The target is late competence development protein ComFB from Spongiibacter: MFVVNEATNLMEALVAEEFDAVQVSQRYDHHYVQDLYCLTMNALQPRYVRFVEEARKALTTEERSLLSASIQQAIHDAHALLATERRRLHRQAL

The starting binder is an antibody Fv: VH: EVQLQQFGAELVKPGASVKISCKASGYTFTYSAIDWVKQSHGKSLEWIGDILPRSDSAVYNQKFKGKATLTVDKSSSTAYMELRSLTSEDTAIYYCARNYYFPPSHWGQGTSVTVSS VL: DIVMTQSPSSLSVSAGEKVTMSCKSSQSLLDEEFDYIFLAWYQQKPGQPPKLLISGASTRASGVPDRFTGSGSGTDFTLTISSVQAEDLAVYYCQNDGEYGSTFGAGTKLELK

A model of the two together, with the target as the first chain:
């Protein structure tokens, strides 16, 4: 067991909320959704906390709004990159 | 302030090769493709291909396979196109353009290549 | 390859007039997976690179005046300039992105009477 086992990235919870809100798993195949999540998470500043619910409650309305905007932009950028890569793979396979 | 900087004019002889540069700034270089486009004098635009710096992979218009080679240098945020075995039909202006998501939105000023004996 | 047919090849108009130009593709440009129409419009003035006007058939690029309107779907697309100004004199190109790469139309030249 690694000695640090109580750290959680708050951004995982916030991104999961946004993915559920826009229903990505219902609109895209499983592999696309995995890549979308990875690209989205890697574009965000991590926020490690020990107590996710307390950290979430501590966010002000302004902080929540800024984080939501940042997450939405990261998702948008990830979609753009994945769409470009998928279309290019078809051309390369020709 | 996205910018794509291209330089100069190239006067080259038939049979030679030329390498054209495109220096990108104002955005994360690995998050957008770079498209390359040819325009002969008084004619329409032709898509040569694109390169995606993140994967270091290029895709070519079949017409330009064997003629053009696309590369990138991530450390300098610079894209390159090499044209080989030049003929008078390669005389044109060559543009690079940032393609975040179709269509290319920011274009360089172009490099004029003139092939003459 | 997707063939792009632009019409007319040239237009001559007076300042303040409304102009409409057409771009037709040999195949639908709608990508249903991403709900996006792979059609763009550009303006090109002599000695300059193309300038993006419209993406996704109808979305104006940043800084493009409201007088430029893109419309259409499927295979038939239109660029409209509601009140032509002297600075709008240029060649206009449409572009698609398809299975074998991207193609441009032959262009529509806009001239002032």
């Amino acid at each position: 067991m690694f000695v640090v086992n109580e750290a959680t990235n708050l951004m995982e919870a916030l991104v999961a909320e946004e993915f559920d809100a826009v229903q990505v798993s219902q609109r895209y195949d499983h592999h696309y959704v995995q890549d979308l999540y990875c690209l989205t998470m890697n574009a965000l500043q991590p926020r490690y906390v020990r107590f996710v619910e307390e950290a979430r409650k501590a966010l002000t309305t302004e902080e929540r709004s800024l984080l939501s905007a940042s997450i939405q932009q990261a998702i948008h950028d990830a979609h753009a990159l994945l769409a470009t890569e998928r279309r290019r793979l078809h051309r390369q396979a020709l | 302030e996205v910018q794509l900087q291209q330089f100069g004019a190239e006067l080259v002889k038939p049979g030679a090769s030329v390498k054209i540069s495109c220096k990108a700034s104002g955005y994360t270089f690995t998050y957008s493709a770079i498209d390359w486009v040819k325009q002969s004098h008084g004619k329409s635009l032709e898509w040569i291909g694109d390169i995606l710096p993140r994967s270091d992979s290029a895709v070519y218009n079949q017409k330009f396979k064997g003629k053009a080679t696309l590369t990138v240098d991530k450390s300098s945020s610079t894209a390159y196109m090499e044209l080989r075995s030049l003929t008078s039909e390669d005389t044109a202006i060559y543009y690079c353009a940032r393609n975040y998501y179709f269509p290319p939105s920011h274009w360089g000023q172009g490099t004029s290549v003139t092939v003459s004996s | 390859d997707i063939v792009m047919t632009q019409s007319p090849s040239s237009l001559s108009v007076s300042a303040g007039e409304k102009v409409t130009m057409s771009c037709k593709s040999s195949q639908s440009l709608l990508d249903e997976e991403f709900d996006y129409i792979f059609l763009a419009w550009y303006q090109q003035k002599p000695g300059q690179p193309p300038k993006l006007l419209i993406s996704g058939a109808s979305t104006r690029a940043s800084g493009v005046p409201d007088r430029f309107t893109g419309s259409g779907s499927g295979t038939d697309f239109t660029l409209t300039i509601s009140s032509v100004q002297a600075e709008d004199l240029a060649v206009y190109y449409c572009q698609n992105d398809g299975e074998y790469g991207s193609t441009f139309g032959a262009g529509t030249k806009l001239e002032l009477k």

The starting site centres on a target helix. Its Ala80, Leu81 and Ala83 offer a nonpolar patch between His76 and Asp77 on one side and a charged stretch, including Glu85, Arg87, Arg88 and Arg91, on the other.

Numbering is sequential along each chain. Binder residues are marked heavy or light, and all others are the target's. All structures and binding effects are model predictions, and experiments might show otherwise.

## Variant 1: light 38

Isoleucine goes in place of light Phe38, which rests against Arg87. The edit is predicted to be harmful. No reliable pose emerges, but a flat ring probably supports arginine's planar guanidinium group better than a branched chain does.

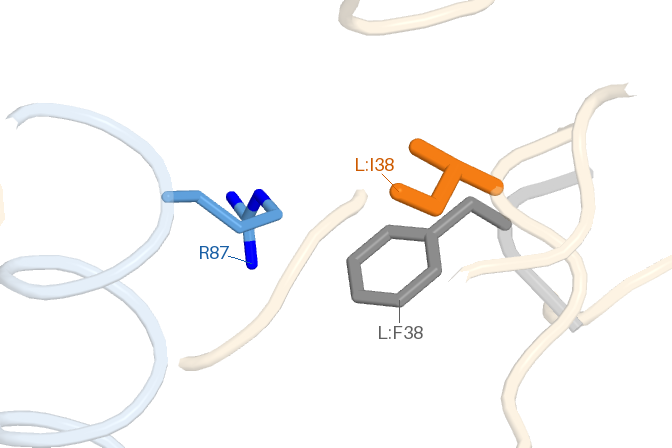
Isoleucine (orange) in place of light Phe38 (gray), with target Arg87 (blue). Throughout, dashed lines are the polar contacts of just the one model drawn; the text counts only contacts that most of the models share.

## Variant 2: heavy 50, light 101

This variant has glutamate in place of heavy Asp50, which forms salt bridges with Arg88 and Arg91, and aspartate in place of light Gly101, which grazes Arg91. By the model, it is less likely to bind, and its placement is uncertain. Acids suit arginines, but these larger residues may not fit.

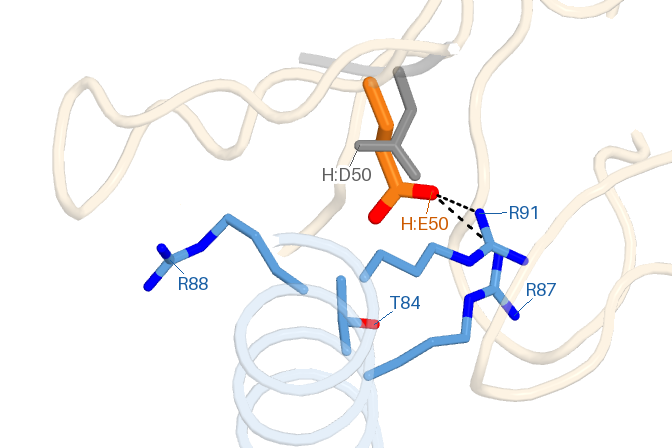
Glutamate in place of heavy Asp50, with target Thr84, Arg87, Arg88 and Arg91.

## Variant 3: heavy 52 and 100, light 99

Valine goes in place of heavy Leu52, which contacts Leu81 and Glu85; lysine in place of heavy Tyr100, which hydrogen-bonds to His76 and Asp77; and serine in place of light Glu99, which brushes His90 and Arg91. Predicted binding hardly changes, and the starting design stays.

The new residues make only glancing contacts. The binder shifts, and fresh hydrogen bonds from heavy Asn99 to Arg88 and heavy Tyr101 to Asp77 may offset the losses.

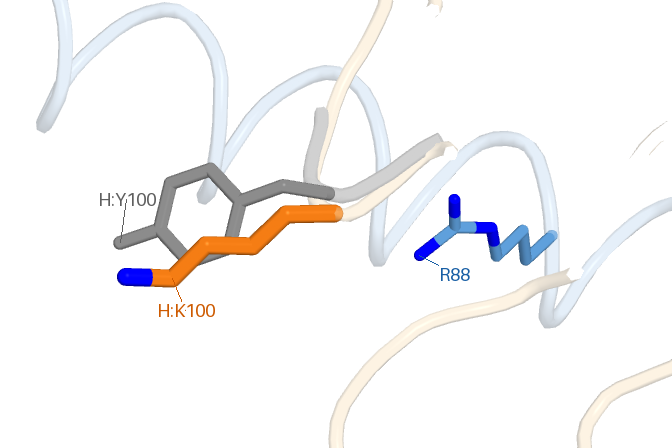
Lysine in place of heavy Tyr100, with target Arg88 and the old binder overlaid on the new pose.

## Variant 4: light 33

Phenylalanine goes in place of light Glu33, a salt-bridge partner of Arg86. The modelled interface improves, making this the best design so far.

The ring lies against Tyr28, Tyr32 and Arg86, suggesting that aromatic packing is worth more here than the charge pair. Elsewhere, heavy Trp47 and heavy Phe102 gain contacts, while light Asp31 loses its bridge to Arg87.

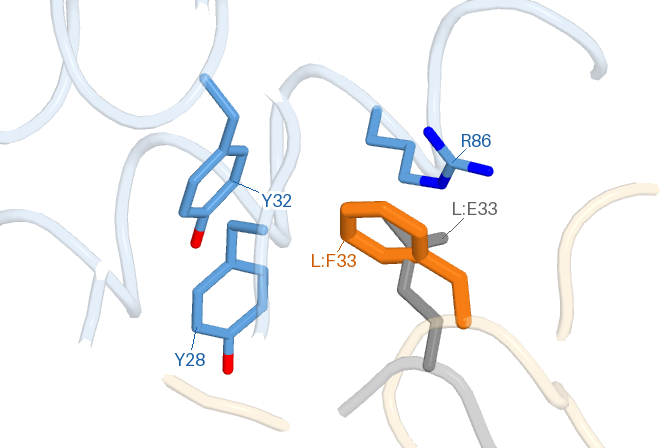
Phenylalanine in place of light Glu33, with target Tyr28, Tyr32 and Arg86.

## Variant 5: heavy 52, light 97

The edits are phenylalanine in place of heavy Leu52, which touches Leu81, and asparagine in place of light Asp97, which holds Arg87 and Arg91 through salt bridges and backbone hydrogen bonds. Together they are predicted to weaken binding greatly. There is no dependable pose to inspect, though the lost charge is a plausible contributor.

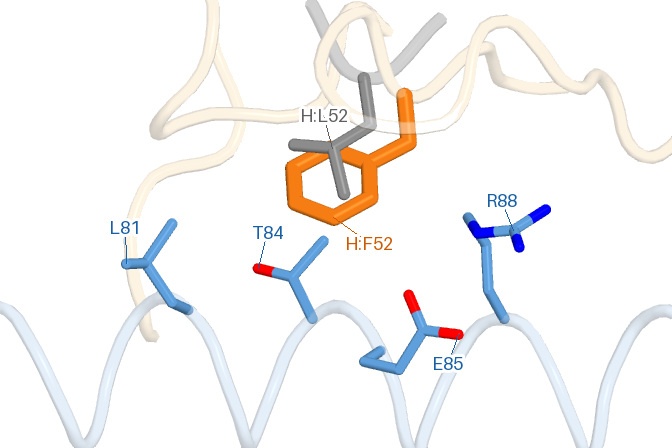
Phenylalanine in place of heavy Leu52, with target Leu81, Thr84, Glu85 and Arg88.

## Variant 6: heavy 57

Asparagine goes in place of heavy Ser57, which hydrogen-bonds to Arg88. The edit is predicted to be harmless but is not kept. The bonds to Arg88 persist, and a new one to Gln92 apparently adds little.

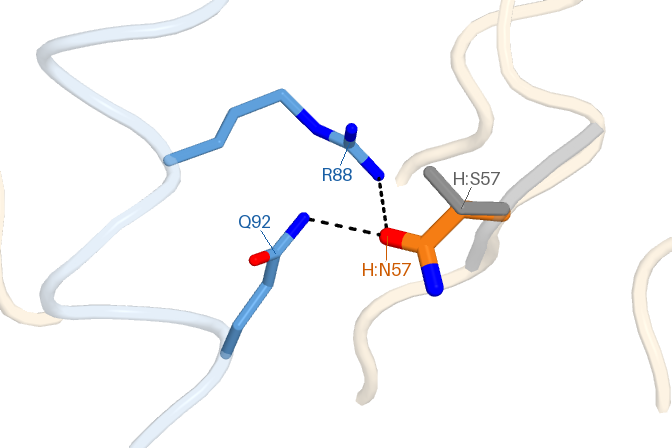
Asparagine in place of heavy Ser57, with target Arg88 and Gln92.

## Variant 7: heavy 57

Here threonine stands in place of heavy Ser57, the same partner of Arg88. The modelled interface holds steady, and serine stays. Threonine makes the same hydrogen bonds, so the position seems to accept various small polar residues.

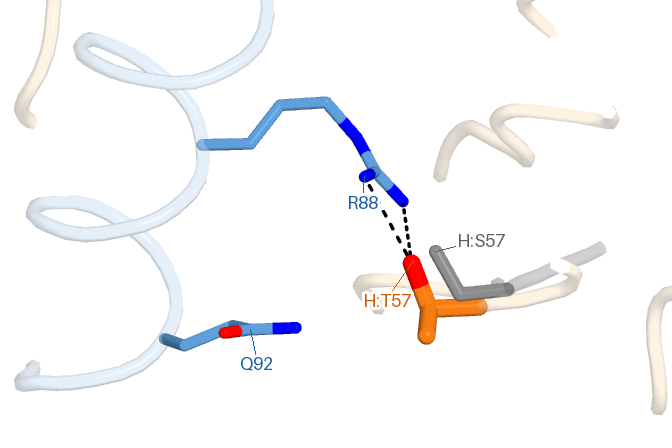
Threonine in place of heavy Ser57, with target Arg88 and Gln92.

## Variant 8: heavy 31 and 52, light 97

Asparagine in place of heavy Tyr31, which touches Asp77, joins phenylalanine in place of heavy Leu52, beside Leu81, and asparagine in place of light Asp97, which bridges Arg87 and Arg91. The modelled interface deteriorates sharply.

Heavy Phe52 spreads over Leu81, Thr84, Glu85 and Arg88, but both asparagines scarcely reach the target, and heavy Tyr100 loses its bond to His76. These losses probably outweigh the added packing.

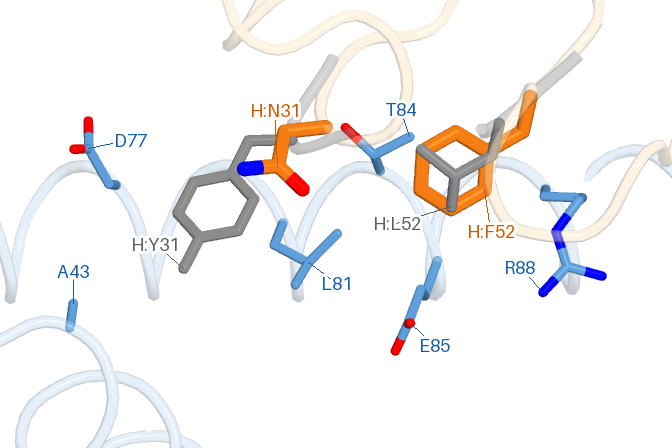
Phenylalanine in place of heavy Leu52 and asparagine in place of heavy Tyr31, with target Asp77, Leu81, Glu85 and Arg88.

## Variant 9: heavy 55, light 101

Arginine goes in place of heavy Ser55, which grazes Arg88, and leucine in place of light Gly101, which brushes Arg91 and Leu94. The pair is predicted to be very harmful.

Heavy Arg55 forms a salt bridge with Glu85. Light Leu101 finds no lasting partner, and light Asp97 loses its backbone hydrogen bond to Arg91, perhaps because the added bulk distorts their loop.

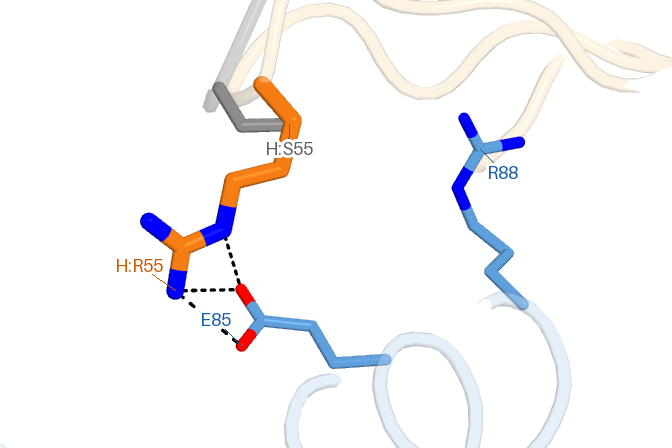
Arginine in place of heavy Ser55, with target Glu85 and Arg88.

## Variant 10: heavy 52, 101 and 104

Phenylalanine goes in place of both heavy Leu52, which touches Leu81, and heavy Tyr101, which covers His76, His79, Ala80 and Ala83. Leucine goes in place of heavy Pro104, which lacks a stable target contact. This variant is far less likely to bind, by the model. Without a trustworthy pose, contacts cannot explain why, although the proline may help shape heavy CDR3.

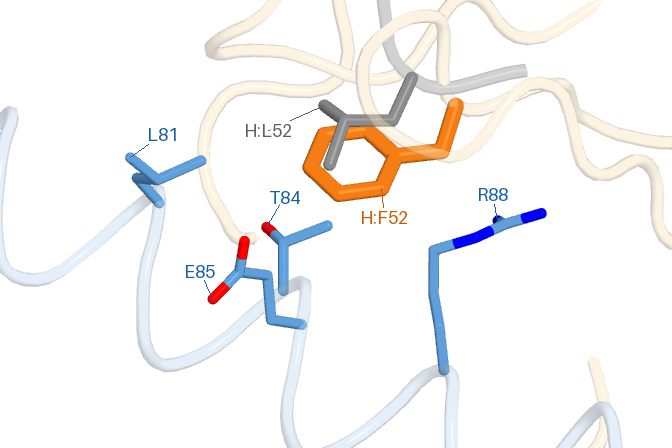
Phenylalanine in place of heavy Leu52, with target Leu81, Thr84, Glu85 and Arg88.

## Variant 11: heavy 55

Arginine in place of heavy Ser55, at the edge of Arg88, now comes alone. It is predicted to be harmless and is not carried forward. The bridge to Glu85 forms again, while light Glu99 loses contact with Arg87. This points to light Leu101 as the likely problem in variant 9.

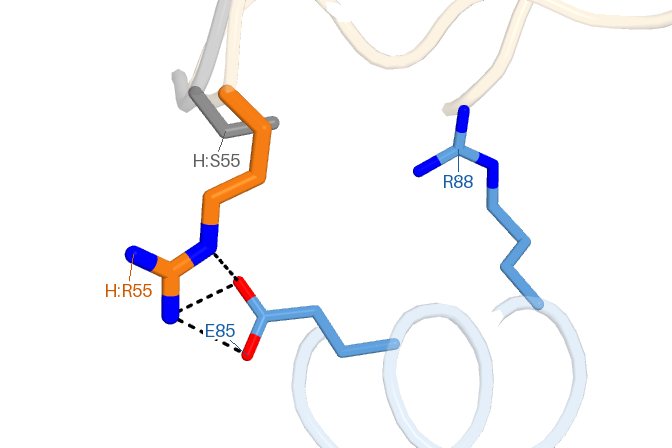
Arginine in place of heavy Ser55, with target Glu85 and Arg88.

## Variant 12: light 97

The only edit is asparagine in place of light Asp97, the partner of Arg87 and Arg91. It is predicted to weaken binding. The salt bridges vanish, leaving a hydrogen bond to Arg91. Because the two side chains are similar in size, the negative charge is probably what matters.

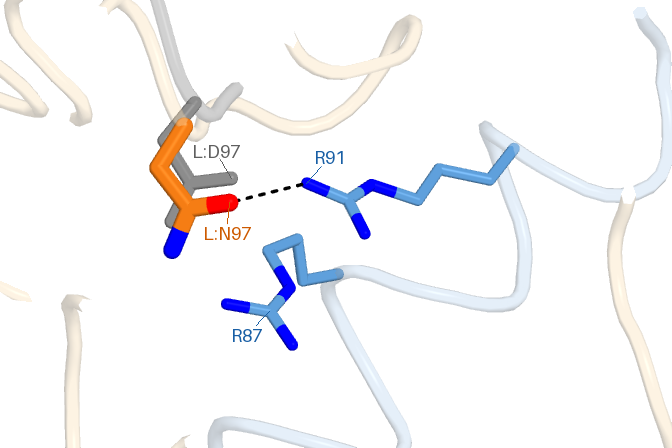
Asparagine in place of light Asp97, with target Arg87 and Arg91.

## Variant 13: heavy 101, light 97

Phenylalanine in place of heavy Tyr101, which lies along the helix from His76 to Ala83, accompanies asparagine in place of light Asp97, which bridges Arg87 and Arg91. The modelled interface deteriorates. The ring retains only Ala80, and the asparagine merely skims the arginines. Given variant 12, the missing charge could suffice to explain this.

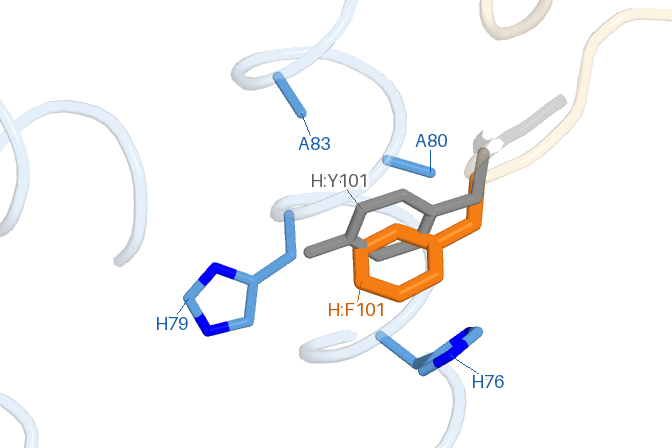
Phenylalanine in place of heavy Tyr101, with target His76, His79, Ala80 and Ala83.

## Variant 14: heavy 52, 55 and 101

Phenylalanine goes in place of heavy Leu52, beside Leu81; arginine in place of heavy Ser55, which grazes Arg88; and phenylalanine in place of heavy Tyr101, which covers His76, His79, Ala80 and Ala83. The combination is predicted to be helpful and becomes the best design so far.

The binder settles differently. Heavy Phe52 meets Thr84, Glu85, Arg88 and Leu89, heavy Arg55 bridges to Glu85 and touches Leu89, and heavy Phe101 covers Ala80 and Ala83. Heavy Tyr31 leaves Asp77 to hydrogen-bond with the backbone of Leu39, while heavy Asp50 loses its bridge to Arg91. The edits may cooperate in this new fit, and none can be credited alone.

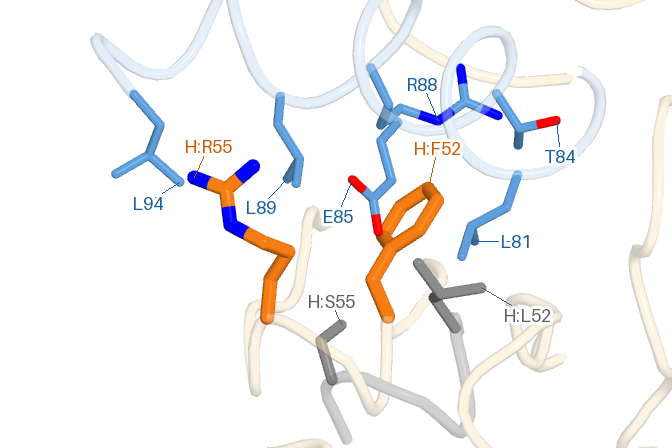
Phenylalanine in place of heavy Leu52 and arginine in place of heavy Ser55, with target Thr84, Glu85, Arg88 and Leu89.

## Variant 15: heavy 57 and 105, light 101

Threonine goes in place of heavy Ser57, now against Leu89; aspartate in place of heavy Ser105, which has no consistent target contact; and leucine in place of light Gly101, which brushes Arg88. Binding is predicted to weaken greatly.

Heavy Thr57 hydrogen-bonds to Arg88, and the other new residues make little or no contact. Heavy Tyr31 loses its packing against Leu39, as does heavy Phe52 against Leu89. Light Leu101 is again a suspect, though heavy Asp105 may contribute.

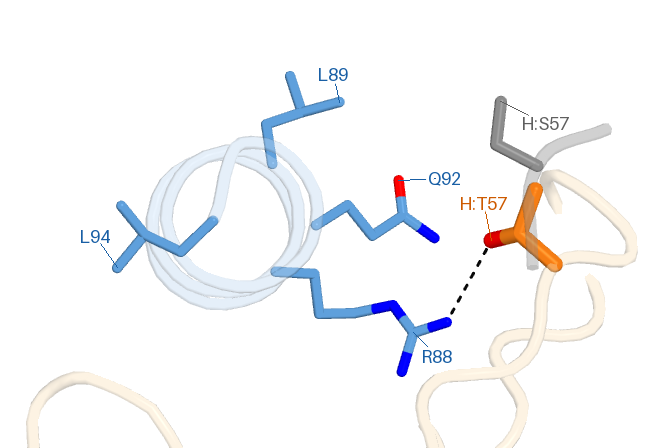
Threonine in place of heavy Ser57, with target Arg88, Leu89, Gln92 and Leu94.

## Variant 16: heavy 57, light 100

Threonine in place of heavy Ser57, which touches Leu89, comes with serine in place of light Tyr100, which has no stable target partner. By the model, this variant is more likely to bind, and both edits are kept. The threonine still rests on Leu89 and the serine only grazes Arg88, so the contacts do not explain the gain.

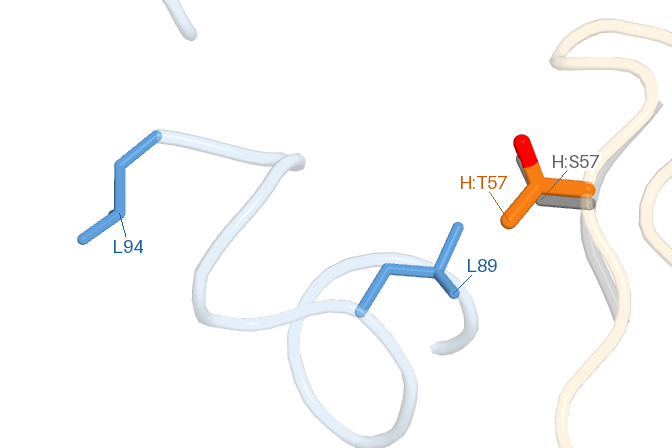
Threonine in place of heavy Ser57, with target Leu89 and Leu94.

## The resulting design

Variant 16 is the best overall: VH: EVQLQQFGAELVKPGASVKISCKASGYTFTYSAIDWVKQSHGKSLEWIGDIFPRRDTAVYNQKFKGKATLTVDKSSSTAYMELRSLTSEDTAIYYCARNYFFPPSHWGQGTSVTVSS VL: DIVMTQSPSSLSVSAGEKVTMSCKSSQSLLDEFFDYIFLAWYQQKPGQPPKLLISGASTRASGVPDRFTGSGSGTDFTLTISSVQAEDLAVYYCQNDGESGSTFGAGTKLELK

It carries heavy Phe52, Arg55, Thr57 and Phe101, with light Phe33 and Ser100. Its modelled interface is far better than the starting one, and is predicted with moderate confidence.

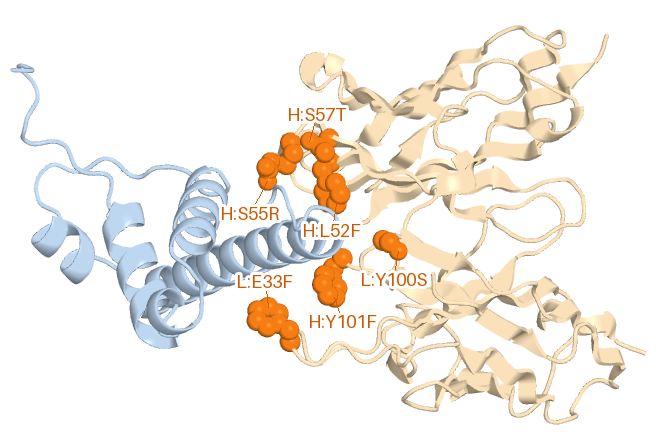
The final complex, with the target pale blue, the binder pale orange and the changed side chains as orange spheres.

## What the target wants

The predictions favor acids and aromatic rings around Arg87 and Arg88. Light Asp97 bridges to both, light Asp31 to Arg87 and heavy Asp50 to Arg88. Light Phe34 and light Phe38 lie against Arg87, and heavy Trp47 against Arg88. Phenylalanine at light 33 is also predicted to help when introduced, although it is not among the final design's main contacts.

Along the helix, they favor rings at heavy 100 and 101 over Ala80 and Ala83, with heavy Tyr100 also bonding to His76 and Asp77. Around Glu85 and Leu89, the preferred arrangement combines a ring at heavy 52, arginines at heavy 54 and 55, and a small polar residue at heavy 57. Heavy Tyr31 extends the interface to Leu39. Context matters, since heavy Phe52, Arg55 and Phe101 are favored together although each also appears in poorer variants.

The predictions argue against neutralizing light Asp97 or trading the ring of light Phe38 for isoleucine. They also suggest leaving light Gly101 small, though that evidence comes only from combined edits.